# Nanobody variants against a fluoroacetyl-CoA-specific thioesterase-like domain-containing protein

The target was a bacterial fluoroacetyl-CoA-specific thioesterase-like domain-containing protein.

Target sequence: MQQNTHLNIDPSLCGKVVRIEENYAEVLLHTTHQMVADERGLVHGGFMFGAADYAAMCAVNDPYVVLGASTSKFVAPVKVGDTVSCMARVVQEKGKKREVAVEAFVDGKLVFEGSFTTFVLDQHVLGE

Starting nanobody, numbered sequentially along its chain: QVQLVESGGGLVQPGGSLRLSCAASGFTFKDSYMTWVRQAPGKGPEWIAVIGEYFSVQRTDSTKGRFTISRDNAKNTLYLQMTSLKPEDTALYYCAKLDYYPFGGDDEYRGPGTQVTVSS

Co-folded model of the target and the binder:
């Protein structure tokens, strides 16, 4: 399925889309040194969140999707060199609102789970 | 409190198929991460796949493509569909509930297991 949103995302920062289907997307984030928070190689949680959000937006896959709110549970640390598999599914739709569940895994172990409340607007959020 | 009861094991010929079932009670099944774990005599445990409320992921390369984890939340039942069975799949298969803690810890609650024997 063609990606219709977030087309200018830098995959080195937010991950690479590997699958898009109706109401579903999967993003792989290969973590790198530029993402580390400290000398021990702990990946900053913002990059985990960024890949999860990217997967959620692609699961909605509308040119005018925006994130309104989220809940996030950082279940386990991610370290430099890990490949994070983020899976996203639209689990509820009401009007403009789409609720998206995201779970992320490293080597089959859960590292992140979250819920993303998104909205499909009638035009770009910045207007025009 | 957590109760897990596996069934569906048995003797099967190489190339055959089996479907394992796990009846769950004592917790909110639909909200739980579940897994199948196998252990052959003299070998360490292998986690085959993990399933959450919305997604599943394979964890053991040798069973990928042959074994499929699934769940029926209305029946509080976890499944493992096994195909193209090989003698090396012979093991005791456990259903397990995974509780994840913040900061990377987890607890695992296993049932008694069901024996799968793949032999001519």
């Amino acid at each position: 399925m063609q990606q219709n949103t977030h087309l200018n995302i830098d995959p080195s920062l937010c991950g690479k889309v590997v699958r898009i289907e109706e109401n579903y997307a999967e993003v792989l984030l290969h973590t790198t040194h530029q993402m580390v928070a400290d000398e021990r190689g702990l990946v900053h949680g913002g990059f985990m969140f960024g890949a999860a959000d990217y997967a959620a937006m692609c699961a909605v896959n509308d040119p005018y999707v925006v994130l309104g709110a989220s809940t996030s549970k950082f279940v386990a640390p991610v370290k430099v060199g890990d490949t994070v598999s983020c899976m996203a599914r639209v689990v509820q739709e009401k009007g403009k609102k789409r609720e998206v569940a995201v779970e992320a895994f490293v080597d089959g172990k859960l590292v992140f789970e979250g819920s993303f409340t998104t909205f499909v607007l009638d035009q770009h959020v910045l207007g025009e | 409190q957590v109760q897990l009861v596996e069934s569906g094991g048995g003797l099967v010929q190489p190339g055959g198929s089996l479907r394992l079932s796990c009846a769950a009670s004592g917790f909110t099944f639909k909200d739980s991460y579940m897994t199948w774990v196998r252990q052959a005599p003299g070998k360490g445990p292998e986690w085959i796949a993990v399933i959450g409320e919305y997604f599943s992921v394979q964890r053991t390369d040798s069973t990928k493509g042959r074994f499929t984890i699934s769940r029926d939340n209305a029946k509080n039942t976890l499944y493992l569909q096994m195909t193209s069975l090989k003698p090396e799949d012979t093991a005791l298969y456990y259903c397990a509930k995974l509780d994840y803690y913040p900061f990377g810890g987890d607890d695992e609650y296993r049932g008694p297991g069901t024996q799968v024997t793949v032999s001519s």

Every structure and binding outcome described here came from computation, not from measurement.

## The CDR2 and CDR3 surfaces

The first candidate combined V50H and Y54W in CDR2 and was predicted to impair binding severely. In the parent sequence, Val50 grazed target Gly108, while Tyr54 rested against target Val91 and Ala101. The variant could not be placed reliably on the target. Both swaps added bulk, so crowding was plausible, but either could have been responsible.

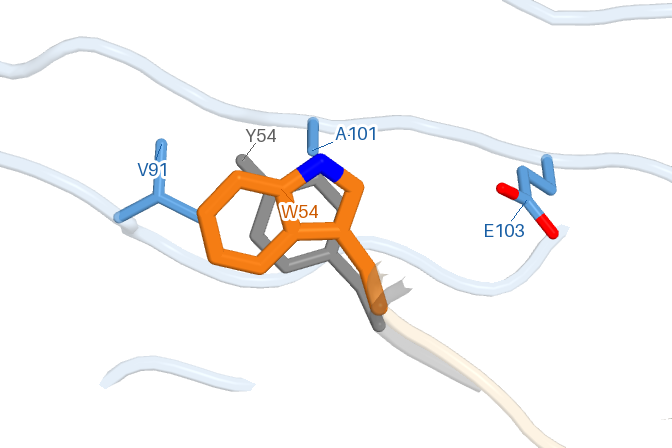
Y54W is shown near Val91, Ala101 and Glu103, with the old side chain gray, the new one orange and target residues blue. Only one of the repeated predictions is pictured each time, with dashes for its possible hydrogen bonds; the text goes by what most predictions agree on, which may be fewer bonds.

Pairing F55M in CDR2 with Y101W in CDR3 was computed to be highly unfavorable. Phe55 had lain across a broad target patch including Tyr24, Met87, Ala88 and Arg89, whereas Tyr101 only brushed target Val75. No dependable complex emerged, and the effects of the two swaps could not be separated.

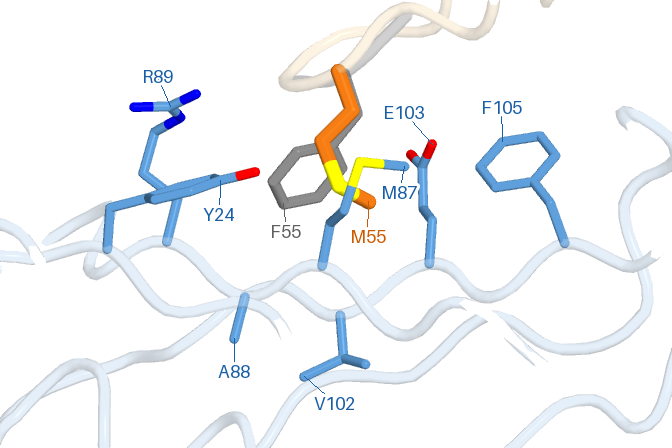
F55M is laid onto the earlier pose, near target residues including Tyr24, Met87 and Arg89.

The CDR3 swap P102L was expected to enhance affinity. Pro102 had skimmed target Val75, and leucine extended that light contact to Lys73 and Phe74, although binder Arg59 lost its packing against target Lys109. Longer reach or a less constrained backbone may have helped. Leu102 entered the parent sequence.

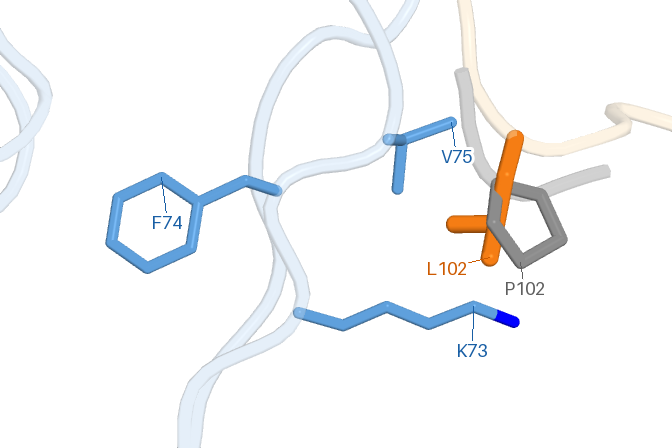
P102L is shown beside target Lys73, Phe74 and Val75.

F55L was predicted to reduce affinity sharply. The broad contact of the CDR2 phenyl ring, which also covered target Ala101, Val102 and Glu103, gave way to an uncertain placement of the binder. Since leucine is also hydrophobic, the ring's size or flatness probably mattered in this parent sequence.

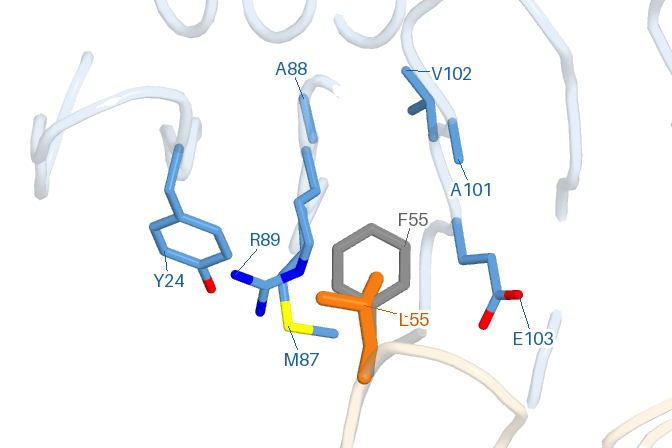
F55L is overlaid on the earlier pose, with target Tyr24, Met87 and Arg89 among its neighbors.

With Y54R, predicted affinity was essentially unchanged. Arginine preserved the backbone hydrogen bond to target Arg89 and the packing against Val91, but lost Ala101. Elsewhere, binder Arg59 gained a hydrogen bond to the backbone of target Asp107. The aliphatic stem of Arg54 may have stood in for part of the ring. The parent sequence kept tyrosine.

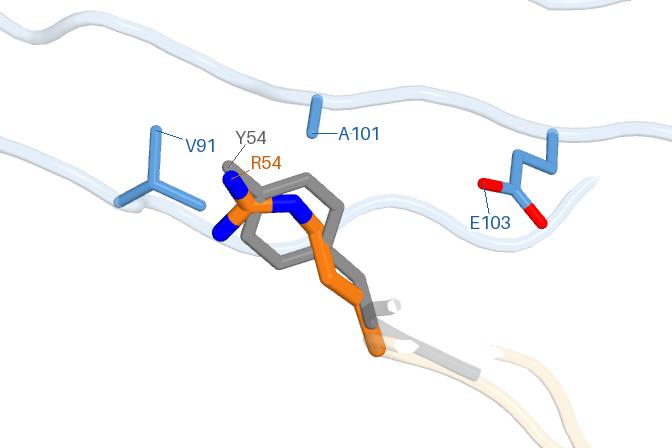
Y54R appears with target Val91, Ala101 and Glu103.

A large loss of affinity was expected from F55E. Glutamate replaced the ring that had covered target Met87 and its neighbors, and the model found no trustworthy binding arrangement. Burying a carboxylate is costly, but uncharged leucine had also fared badly, so loss of the ring was the simpler inference.

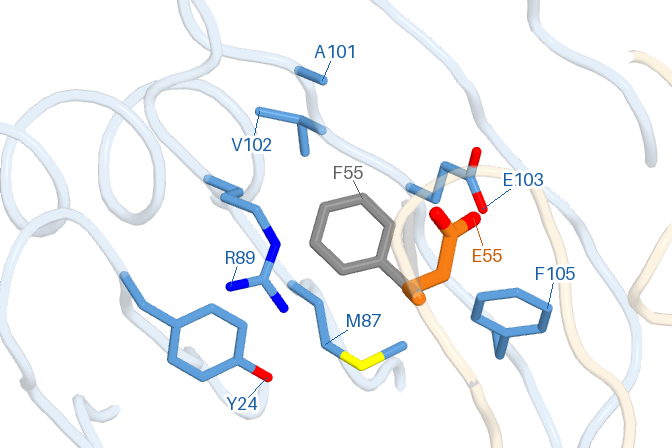
F55E is superimposed on the earlier pose, near target residues including Met87, Arg89 and Glu103.

## Hydrogen bonds and packing in CDR3 and CDR1

F103Y, in CDR3, was computed to be strongly unfavorable. Binder Phe103 had formed a backbone-to-backbone hydrogen bond with target Val75, and the tyrosine variant had no reliable docking geometry. Tyrosine offers the same backbone groups, so that contact did not explain why an added hydroxyl cost so much.

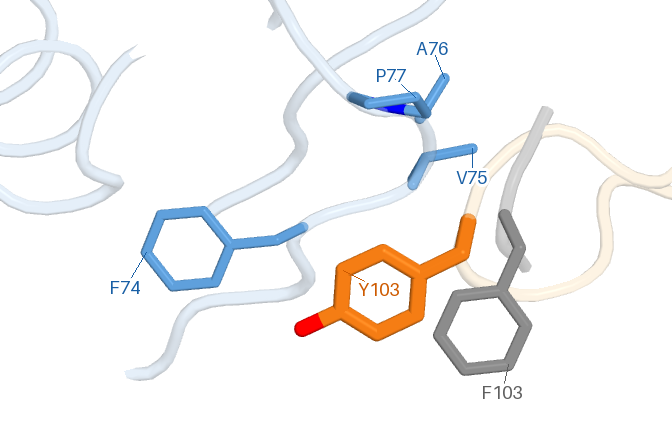
F103Y is shown alongside target Phe74, Val75, Ala76 and Pro77.

In CDR1, Y33F was predicted to impair binding greatly. Tyr33 had hydrogen-bonded to target Glu103 and Glu113 while packing against Glu103 and Leu110. With phenylalanine, the complex could not be modelled with confidence. The swap removed only the hydroxyl, which suggested that its bonds to the acidic pair anchored the binder.

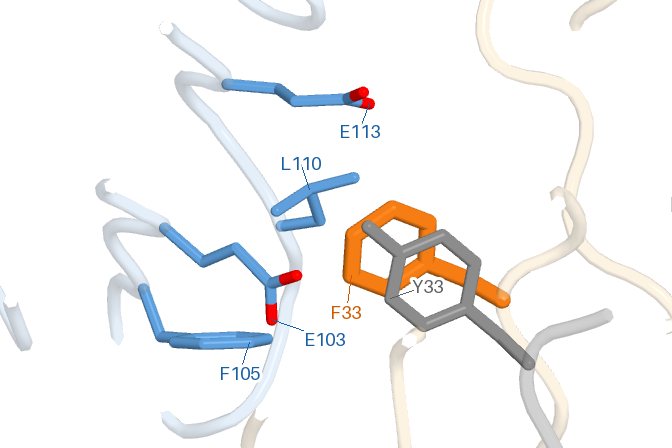
Y33F is drawn with target Glu103, Phe105, Leu110 and Glu113.

The L102Y candidate was expected to reduce affinity. Tyrosine settled against target Lys73, replacing leucine's light contacts with Lys73, Phe74 and Val75, and binder Val57 gained packing against target Met87. These contacts did not readily account for the decline, although a medium-sized aliphatic residue may have fitted the loop better. Leu102 stayed.

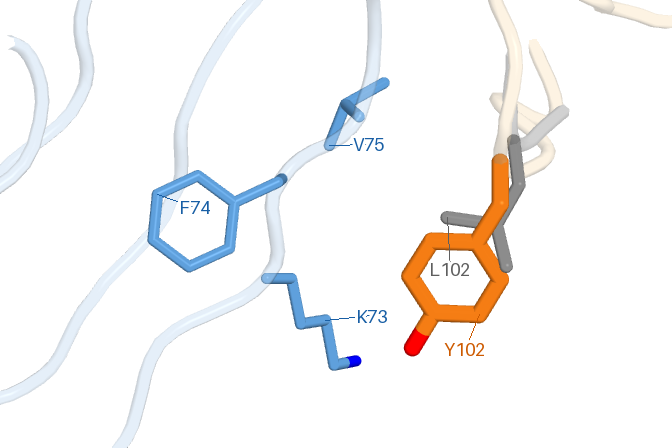
L102Y appears next to target Lys73, Phe74 and Val75.

## Around target Glu103 and Glu113

The CDR2 charge reversal E53K was predicted to improve binding greatly. Glu53 had made no persistent target contact, whereas lysine formed a salt bridge with target Glu113 and a backbone hydrogen bond to Glu103. A positive charge probably suited this acidic patch where a negative one had been repelled.

The surrounding contacts also changed. Binder Tyr33 gained packing against target Phe105, and framework Trp47 engaged target Asp107 through packing and a hydrogen bond to its backbone. Binder Phe55 released target Tyr24, Met87 and Ala88. Lys53 was carried forward.

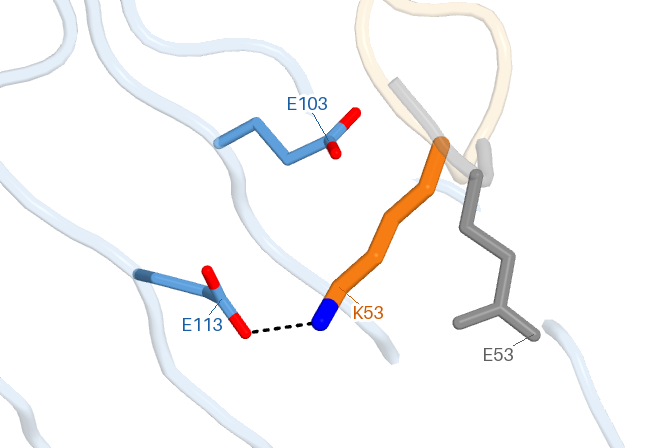
E53K is shown with target Glu103 and Glu113.

At the same position, K53H was computed to be highly unfavorable. Histidine retained the backbone bond to target Glu103 but lost the salt bridge to Glu113. Binder Trp47 left target Asp107 and Gly108, and Phe55 returned to its former patch. Shorter and mostly neutral, histidine apparently could not supply lysine's reach and charge.

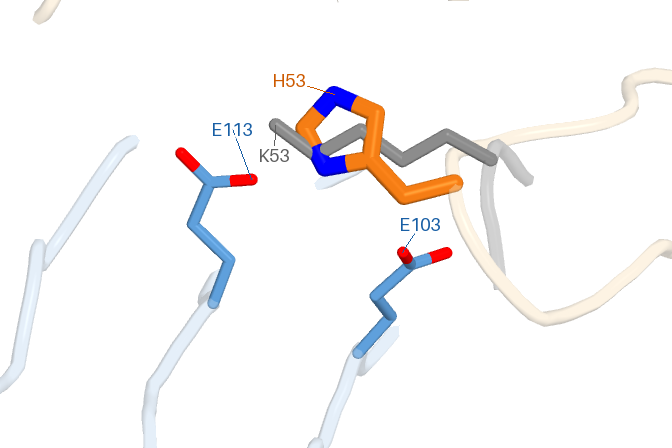
K53H is drawn beside target Glu103 and Glu113.

Together, Y33F and Y54R were expected to reduce affinity steeply. Tyr33 had bonded to both target glutamates, and Tyr54 had packed against target Val91, Ala101 and Glu103. The variant yielded no credible complex. The earlier single swaps pointed to the missing Tyr33 hydroxyl as the likelier cause, though both had been made before Lys53 was present.

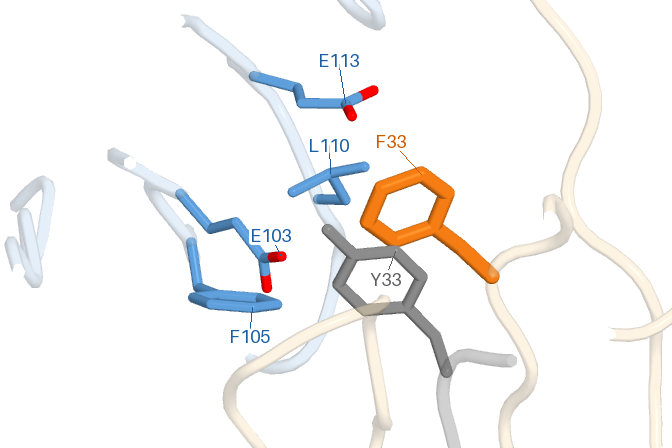
The Y33F swap of this pair appears with target Glu103, Phe105, Leu110 and Glu113.

## CDR3 and CDR2 along the target strands

Y101M was predicted to impair binding severely. Methionine, like tyrosine, made only glancing contact with target Val75. However, binder Phe103 and Gly104 lost their backbone bonds to Val75, and Tyr100 lost its packing against target Lys109, while Lys53 gained packing against target Glu113. Tyr101 may therefore have supported the shape of CDR3 despite contributing little direct contact.

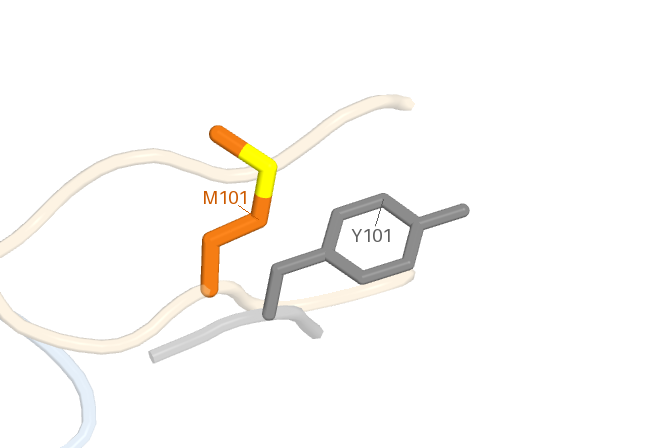
Y101M is shown with no target residue close enough to be drawn.

The combination of Y54F in CDR2 and D106Y in CDR3 was computed to be favorable. Phe54 kept the backbone bonds to target Arg89 and Glu103 and the packing against Val91, Ala101 and Glu103, so the hydroxyl seemed dispensable. Tyr106 packed against target Lys109, where Asp106 had formed a salt bridge; an aromatic ring can lie along a lysine's hydrocarbon stem. Neither swap was tested alone, and both joined the parent sequence.

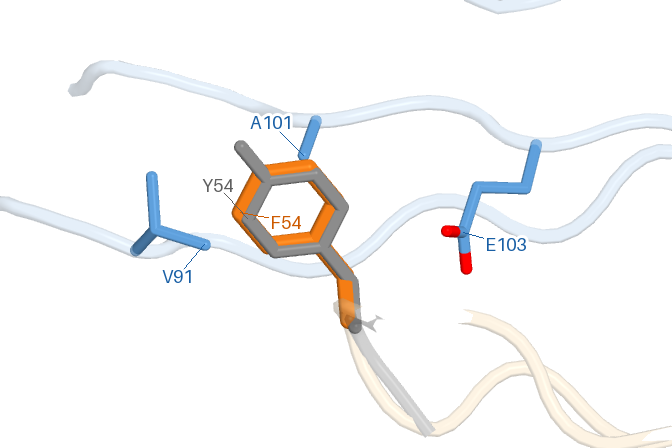
Y54F is shown near target Val91, Ala101 and Glu103.

A steep fall in affinity was predicted for Y100D. In CDR3, Tyr100 had nestled against target Val75, Lys109 and Leu110 and hydrogen-bonded to the Leu110 backbone. Aspartate instead formed a salt bridge with target Lys73. Binder Leu102 lost its packing on that lysine, and Phe103 and Gly104 lost their bonds to Val75. The new ion pair was apparently poor compensation for a ring that helped seat the loop.

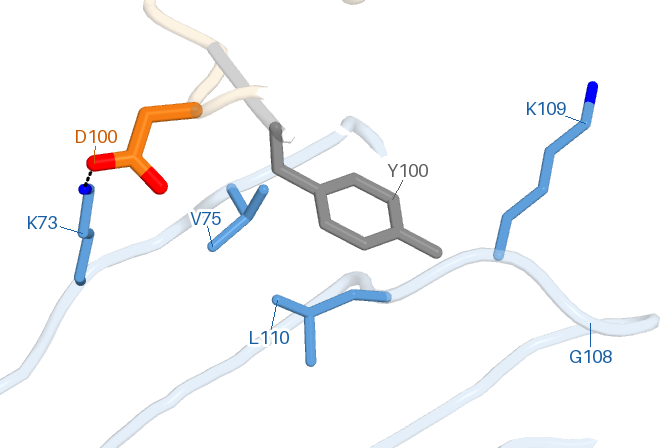
Y100D appears with target Lys73, Val75, Gly108, Lys109 and Leu110.

The CDR2 swaps S56P and Q58H were together expected to reduce affinity greatly. Ser56 had bonded to target Glu103 through both backbone and side chain, whereas proline, lacking an amide hydrogen and a hydroxyl, merely grazed target Met87. Gln58 had packed against target Phe105 and bonded to the Gly108 backbone, but histidine held no lasting contact. Binder Trp47 also disengaged from target Asp107 and Gly108. Either swap could have driven the loss.

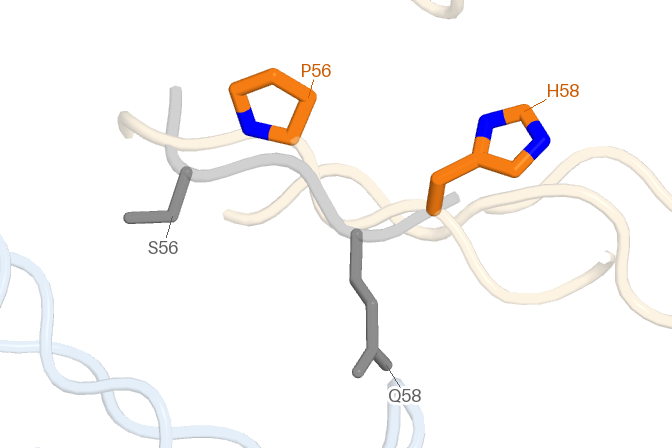
S56P and Q58H are shown with the old binder laid onto the new pose and no target residue near enough to draw.

F54Q with F103I was computed to be strongly unfavorable. Both positions kept their backbone hydrogen bonds, but Gln54 packed only against target Val91, losing Ala101 and Glu103. Binder Tyr33 lost its bond to target Glu103 and its packing against Phe105, and Trp47 lost its bond to target Asp107. Removing the rings may have shifted the interface, although neither swap could be blamed alone.

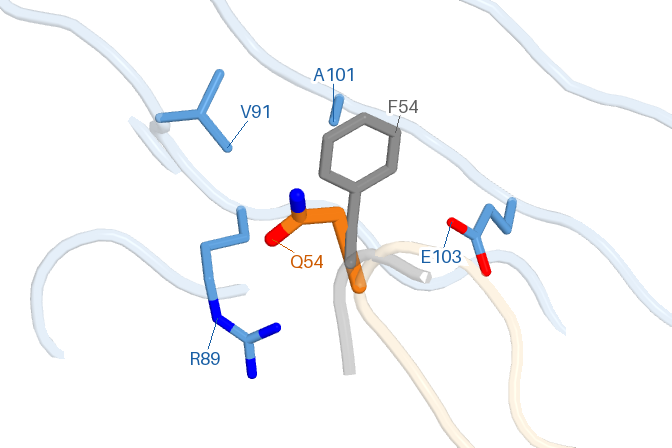
F54Q is drawn with target Arg89, Val91, Ala101 and Glu103.

## The whole interface

The best design overall carried E53K, Y54F, P102L and D106Y. It had a confidently modelled interface and was predicted to bind far better than the starting nanobody.

Final sequence: QVQLVESGGGLVQPGGSLRLSCAASGFTFKDSYMTWVRQAPGKGPEWIAVIGKFFSVQRTDSTKGRFTISRDNAKNTLYLQMTSLKPEDTALYYCAKLDYYLFGGYDEYRGPGTQVTVSS

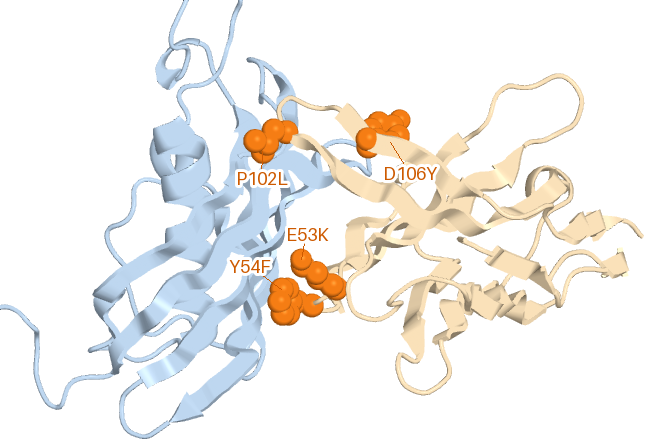
The final complex is shown with the target pale blue, the binder pale orange and the side chains that differ from the start as orange spheres.

The predictions favored a binder that met target Glu103 and Glu113 with hydrogen-bond donors and a positive charge: tyrosine at position 33 and lysine at 53, accompanied by Ser56. Position 54 accommodated phenylalanine against target Val91 and Ala101, although arginine was tolerated in an earlier parent sequence. Binder Trp47, Val50 and Gln58 together covered target Phe105, Asp107 and Gly108.

In CDR3, the predictions favored tyrosine at 100 against target Val75, Lys109 and Leu110, leucine at 102 near target Lys73, and a loop shape that let Phe103 and Gly104 bond to the Val75 backbone. Tyrosine at 106 was favorable in company with Phe54.

The single swaps to avoid were those that removed the Tyr33 hydroxyl, put glutamate or histidine at 53, stripped the ring from 100 or 101, or placed tyrosine at 102 or 103. The predictions also favored keeping Phe55, with the caveat that its replacements were all examined before Lys53 arrived and its contacts receded.